Engineer: This site on bacterial small ribosomal subunit protein uS8 puts an acidic helix near a lysine-bearing one, with nonpolar side chains among the charges. How does a nanobody accommodate both?

Target sequence: MSVTDPIADLLTRIRNAYGAMHSTVTVSPSRMREALLHILDEEGYISGFSKDGDNIVVDLKYHENKAVVAGLKRVSKPGRRIYVGVKSIPSVQNGLGICILSTSRGILEGKKAAEIGVGGELLCEIW

Starting nanobody: QVQLQESGGGLVQPGGSLRLSCAASGFTFSLSGMRWYRQAPGEEREFVAFIRWDGGRTNYADSVKGRFTISRDNGKNTLYLQMNSLKPEDTAVYFCVATDLLHTKSWGQGTQVTVSS

This is the structural model for those sequences.
């Protein structure tokens, strides 16, 4: 079964699992989902992820019994794409959060995209 | 061609210290997330530490928190691991690992660390 917006689906599953204080969440694999998970892992928003058969198991991260993720926002959507140039890459939560872009150099966290000098489609924001 | 050369391993007594280095070339080191992994005999490779491309974020395995410090010098294309208060369970081959913009890992050859009484 395919999903219309795999990024929104991933973010919703993560948000719901954190709200329920689950230790893991299972999601379907895709190139886009895996790229986002790699960035979330490197930025410290999850503890990691691994493939388990036809699924990905995401290890959720808590600090002192509070979810490390405070919020997740889907920005660009099918049917309403949002693009930003290098100078328009947002500073999420005054630099305390991140954004993720789809660029010509791949799926990148916003600060890295700015360092490389590329803009792109603003996929989501995490704080 | 990505090249990662670890050094600084050796034999040390429990409670001792070692500093590992990883010289990097063949890629843009300053845009690469860097990690240390280790592998004990008969075990799978285990995550040890991570440092973000700009040095602004680090993360550690629970087993090494407070004892190990990862750092990088982007001017010298070098990754470091300072290992303090070493224990016999830290005995392993330590690998330097780089990730590219597509999150593909490249591995060094490893350097042996042996902690024995």
């Amino acid at each position: 079964m395919s999903v219309t917006d795999p990024i929104a689906d991933l973010l919703t599953r993560i948000r719901n699992a954190y709200g329920a204080m689950h230790s893991t969440v299972t999601v379907s694999p895709s190139r886009m989902r895996e790229a986002l998970l790699h960035i979330l892992d490197e930025e410290g928003y999850i503890s990691g992820f691994s493939k388990d058969g036809d699924n990905i198991v995401v290890d959720l991260k808590y600090h002192e019994n509070k979810a490390v993720v405070a919020g997740l926002k889907r920005v660009s959507k099918p049917g309403r794409r949002i693009y930003v140039g290098v100078k328009s890459i947002p500073s999420v939560q005054n630099g305390l959060g991140i954004c993720i872009l789809s660029t010509s150099r791949g799926i990148l966290e916003g600060k890295k995209a700015a360092e490389i000098g590329v803009g792109g489609e603003l996929l989501c924001e995490i704080w | 061609q990505v090249q990662l050369q670890e050094s600084g391993g050796g034999l040390v007594q429990p409670g001792g210290s070692l500093r590992l280095s990883c010289a990097a070339s063949g890629f843009t080191f300053s845009l690469s997330g860097m990690r240390w992994y280790r592998q004990a005999p008969g075990e799978e490779r285990e995550f040890v530490a991570f440092i973000r491309w700009d040095g602004g974020r680090t993360n550690y395995a629970d087993s090494v928190k407070g004892r190990f410090t990862i750092s990088r010098d982007n001017g010298k294309n070098t990754l470091y691991l300072q290992m303090n208060s070493l224990k016999p369970e830290d005995t392993a081959v330590y690998f330097c690992v780089a990730t590219d913009l597509l999150h593909t890992k490249s591995w060094g050859q490893g350097t042996q660390v042996t902690v024995s009484s």

Analyst: The structures here are predictions, and every judgment about binding comes from them rather than from measurement. Numbering runs sequentially along each chain, not by an antibody scheme, and mutations always refer to the binder.

Engineer: What happens in the first trial, R52D+W53E+L101D?

Analyst: It is expected to hurt badly. In the binder's CDR2, R52 forms a salt bridge with target E43, and W53 lies against target K111, K112 and E115. In CDR3, L101 covers target R105, L108, K112 and I116. The acids probably sacrifice that packing and repel the target's glutamates, but no reliable pose emerges.

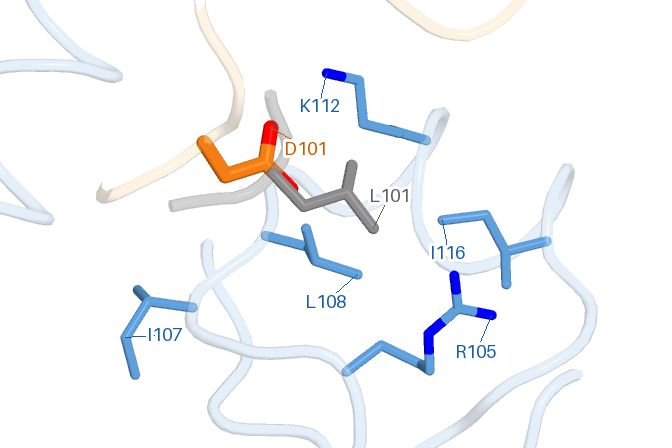
L101D is overlaid on the earlier pose, with the old side chain gray, the new one orange, and target R105, L108, K112 and I116 blue. Only one of the repeated predictions is pictured each time, with dashes for its possible hydrogen bonds; the text goes by what most predictions agree on, which may be fewer bonds.

Engineer: And L31E+R52M+D54S?

Analyst: This should also hurt greatly. L31, in CDR1, touches target I116 and makes a backbone hydrogen bond to target K112, while binder D54 pairs with target K111. Methionine and serine cannot replace the CDR2 salt bridges, and glutamate seems a poor partner for isoleucine.

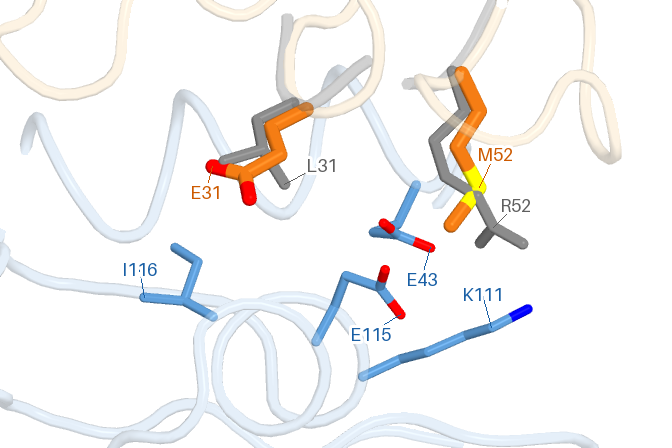
L31E+R52M is laid onto the earlier pose near target E43, K111, E115 and I116.

Engineer: What about R52Y+N59K+L101Q?

Analyst: Expect it to hurt severely. Binder N59 only grazes target K61, and lysine could bring like charges together there. Tyrosine removes the charge facing target E43, while glutamine makes a nonpolar contact polar. Their effects cannot be separated.

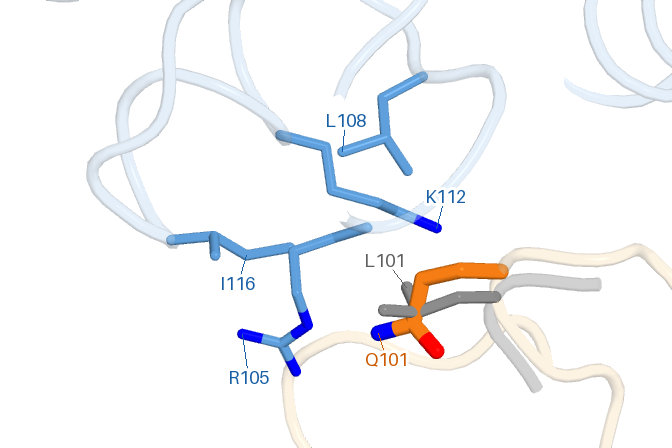
L101Q appears with target R105, L108, K112 and I116.

Engineer: How does R52H+W53L+D54E fare, all within CDR2?

Analyst: It is predicted to hurt substantially, leaving the binder's placement uncertain. Histidine is shorter than arginine and mostly neutral, leucine offers the target's lysines less surface than tryptophan, and glutamate's extra length may misalign the bridge to target K111.

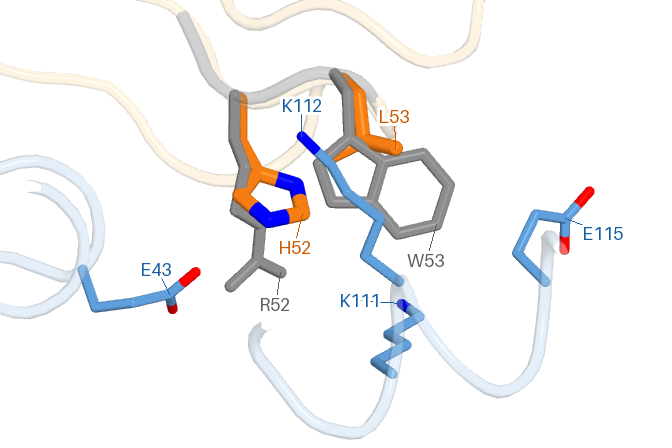
R52H+W53L is superposed on the earlier pose beside target E43, K111, K112 and E115.

Engineer: And L31I+F50R+L101F?

Analyst: That is expected to hurt a great deal. F50, in CDR2, rests against target E42. Arginine might complement that acid, but it gives up the aromatic ring. Both leucine replacements stay hydrophobic, so shape may matter, though there is no dependable pose to confirm it.

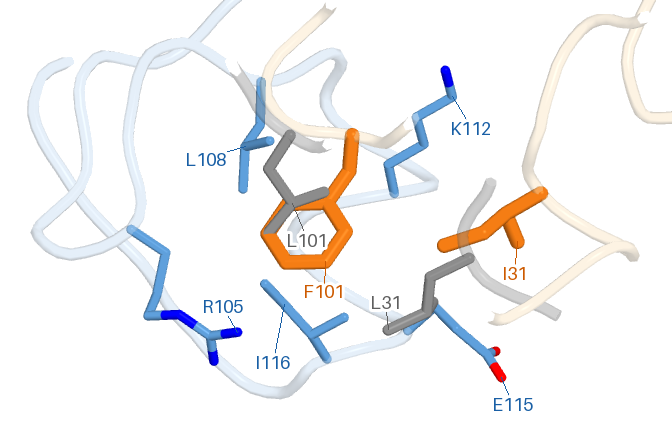
L31I+L101F is shown with target R105, L108, K112, E115 and I116.

Engineer: What does L31D+F50W+L101F do?

Analyst: It should hurt heavily, and the binder docks differently. D31 has no stable contact, W50 hydrogen-bonds to the backbone of target S47 and lies against target G48 and F49, and F101 meets target H63. These new contacts apparently fail to make up for the original ones.

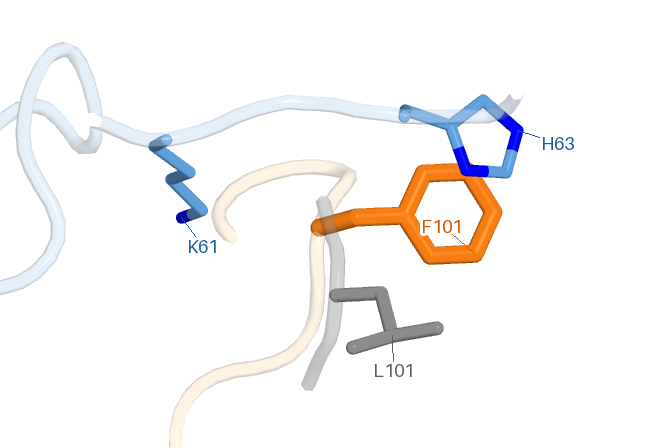
L101F appears near target K61 and H63, with the old binder laid onto the new pose.

Engineer: How about R35E+F50L+D54E?

Analyst: This trial is predicted to hurt badly, with no convincing pose. R35, in CDR1, forms a salt bridge with target E42, the same acid that binder F50 touches. Reversing the charge and removing the ring plausibly undermines both contacts.

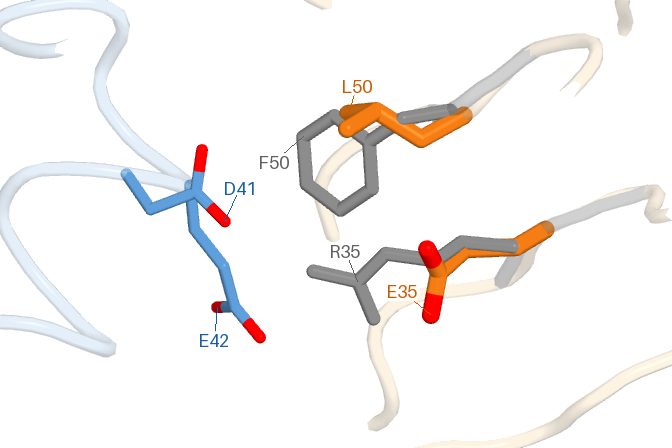
R35E+F50L is overlaid on the earlier pose beside target D41 and E42.

Engineer: And L31I+D54T+L101D?

Analyst: Expect that to hurt greatly too. Threonine lacks the charge that pairs with target K111. Aspartate might seem suited to target R105 and K112, but burying it against target L108 and I116 is probably costly.

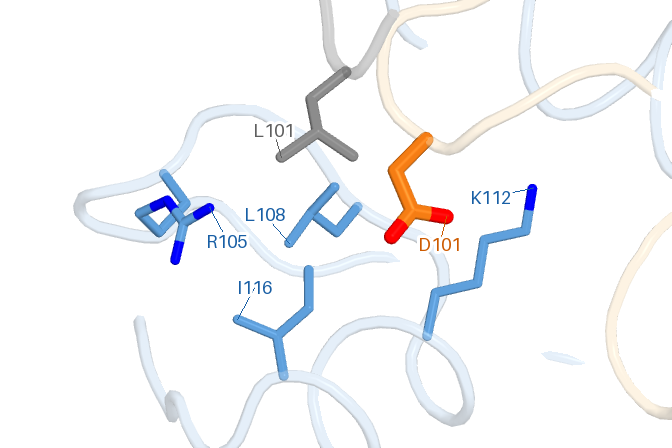
L101D is drawn with target R105, L108, K112 and I116.

Engineer: What comes of L31I+F50H+H103T?

Analyst: It is expected to hurt severely. H103, in CDR3, rests on target H38, which the smaller threonine may not reach. The other mutations alter the packing partners of target I116 and E42. Without a trustworthy pose, the cause stays unclear.

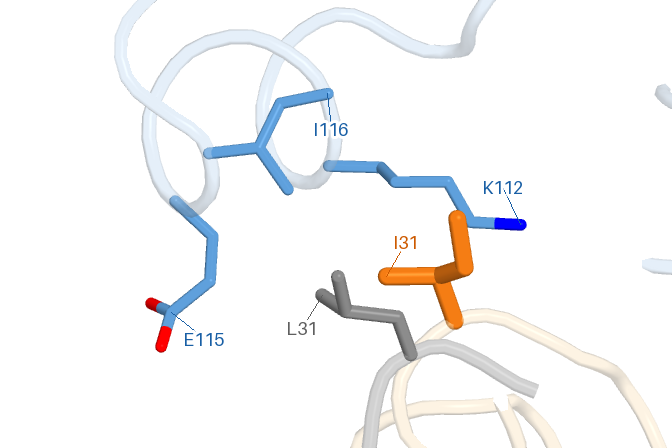
L31I appears beside target K112, E115 and I116.

Engineer: And G33A+L101I+H103Y?

Analyst: The combination should hurt substantially. In CDR1, A33 brushes target E42, where glycine has no steady contact. I101 lies against target K112, E115 and I116. Y103 trades target H38 for I39, E42 and L108, and hydrogen-bonds to the backbone of target E109. The pose shifts, and although binder F50 and R52 gain contacts, L31 loses both its hydrogen bond and its packing, which may outweigh the gains.

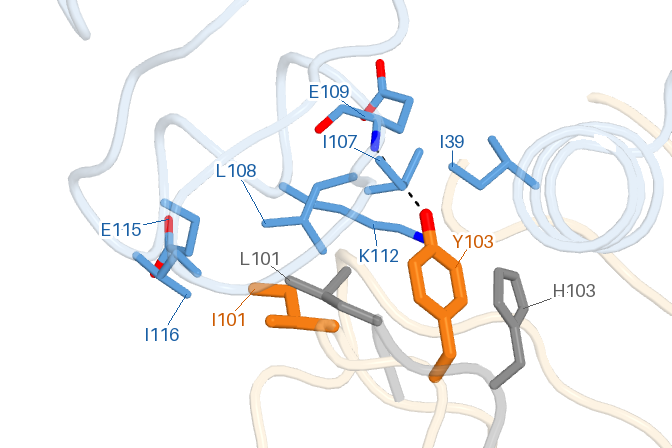
L101I+H103Y is shown near target I39, L108, E109, K112 and I116, with the old binder laid onto the new pose.

Engineer: What about L31Q+R35N+R57Y?

Analyst: It is predicted to hurt heavily. R57, in CDR2, lies along target E43 and hydrogen-bonds to its backbone. Replacing it together with R35 strips positive charge from opposite the acidic helix, a plausible reason why no clear pose results.

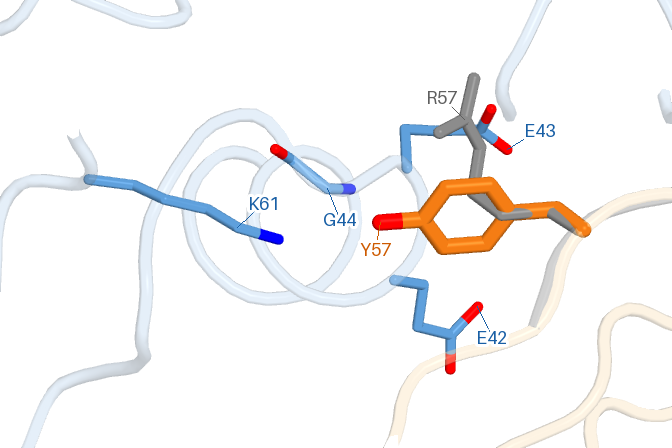
R57Y is placed on the earlier pose near target E42, E43, G44 and K61.

Engineer: And L31E+F50L+R57P?

Analyst: That should hurt badly, so the starting design remains the incumbent. Proline cannot donate arginine's hydrogen bond and may distort CDR2, while the other mutations could weaken packing against target I116 and E42.

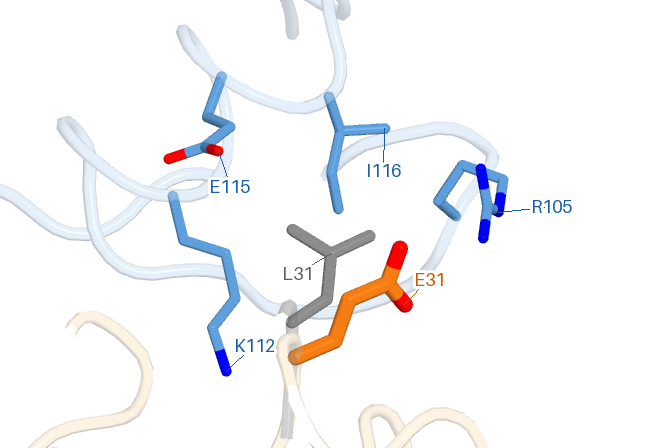
L31E is drawn with target R105, K112, E115 and I116.

Engineer: How does T28E+L101I+H103Y fare?

Analyst: It is expected to help, and becomes the incumbent. T28, in CDR1, has no stable contact, whereas E28 forms a salt bridge with target R105. I101 keeps only target L108 from leucine's patch. Y103 retains target H38, extends to target A35 and I39, and hydrogen-bonds to the backbone of target I107. Binder L31 keeps its contacts. The same CDR3 pair fares poorly with G33A in place of T28E, so its value seems to depend on context, with the new bridge perhaps steadying the pose.

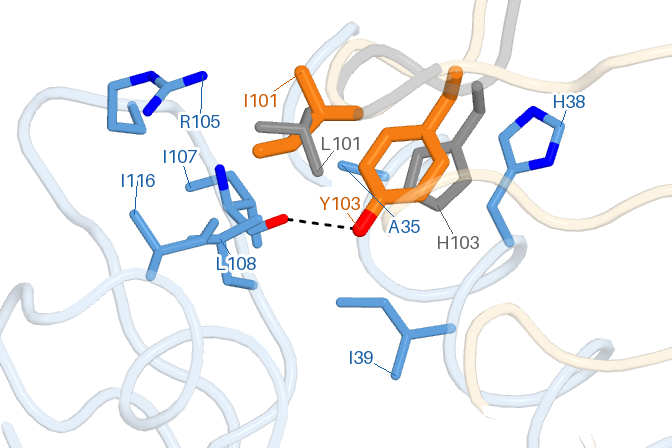
L101I+H103Y appears with target A35, H38, I39, R105, I107 and L108.

Engineer: From that incumbent, what does L31Q+R52Y+Y103D do?

Analyst: Expect it to hurt greatly, and the incumbent stands. Aspartate cannot reproduce tyrosine's broad contact with target A35, H38 and I39, and the charge paired with target E43 disappears too. Either could explain the lack of a reliable pose.

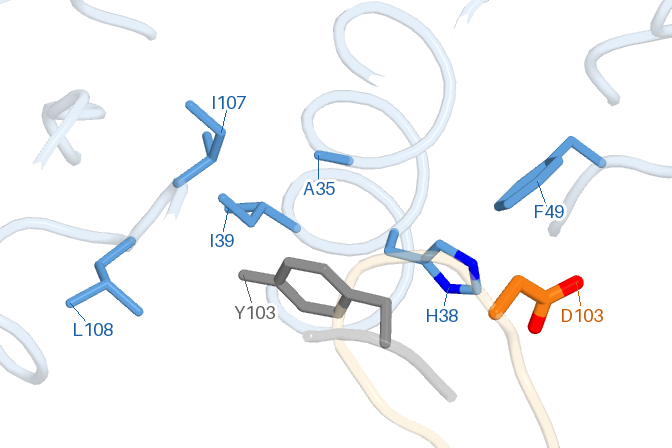
Y103D is overlaid on the earlier pose near target A35, H38, I39 and I107.

Engineer: And G33A+L102Y+K105E?

Analyst: This is expected to help, and all three are carried forward. A33 sits against target E42, which glycine only skims. In CDR3, L102 grazes target R105 and G106, and Y102 just the former. The binder's own position 105 has no steady contact before or after. Alanine's packing may contribute, but nothing isolates it, and G33A also appears in an unfavorable trial.

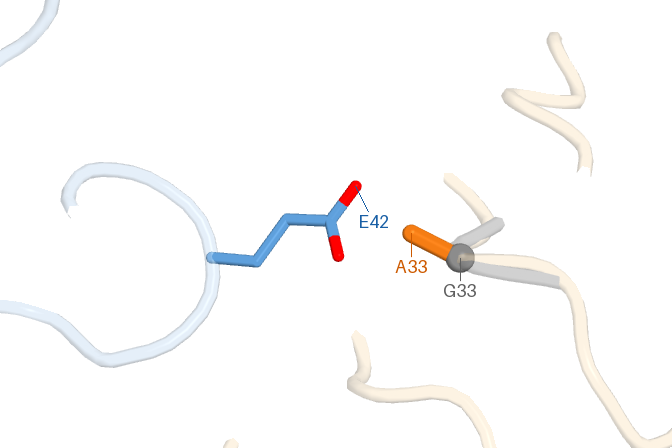
G33A is shown beside target E42.

Engineer: Which design is best overall?

Analyst: The one carrying T28E+G33A+L101I+L102Y+H103Y+K105E, which together are expected to help greatly relative to the start.

Final nanobody: QVQLQESGGGLVQPGGSLRLSCAASGFEFSLSAMRWYRQAPGEEREFVAFIRWDGGRTNYADSVKGRFTISRDNGKNTLYLQMNSLKPEDTAVYFCVATDIYYTESWGQGTQVTVSS

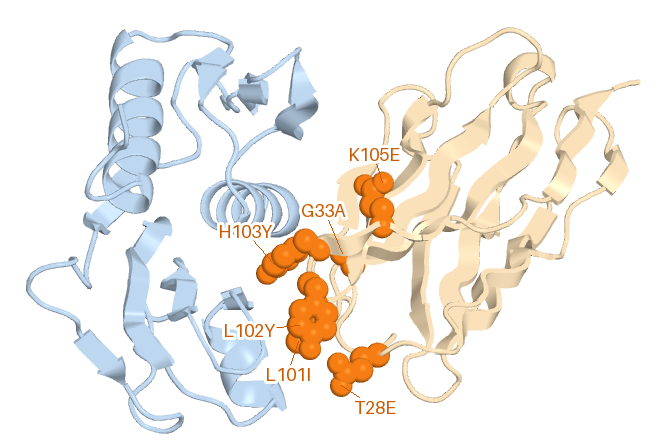
The whole final complex shows the target in pale blue, the binder in pale orange, and side chains that differ from the start as orange spheres.

Engineer: So what does this target want from a binder?

Analyst: The predictions favor charges matched locally. Along the acidic helix, binder R35 now bridges to target D41, R52 pairs with target E43, and R57 hydrogen-bonds to the backbone of target E42. The binder's acids E28 and D54 meet target R105 and K111 respectively.

They also favor closely fitted packing: leucine at 31 against target I116, alanine at 33 and phenylalanine at 50 against target E42, tryptophan at 53 across the lysine-bearing helix, and tyrosine at 103 beside target H38 and I39.

They disfavor combinations that remove those arginines, shrink the aromatic contacts, replace L31 or make position 101 polar. Because every trial changes several residues, each single-position preference remains an inference.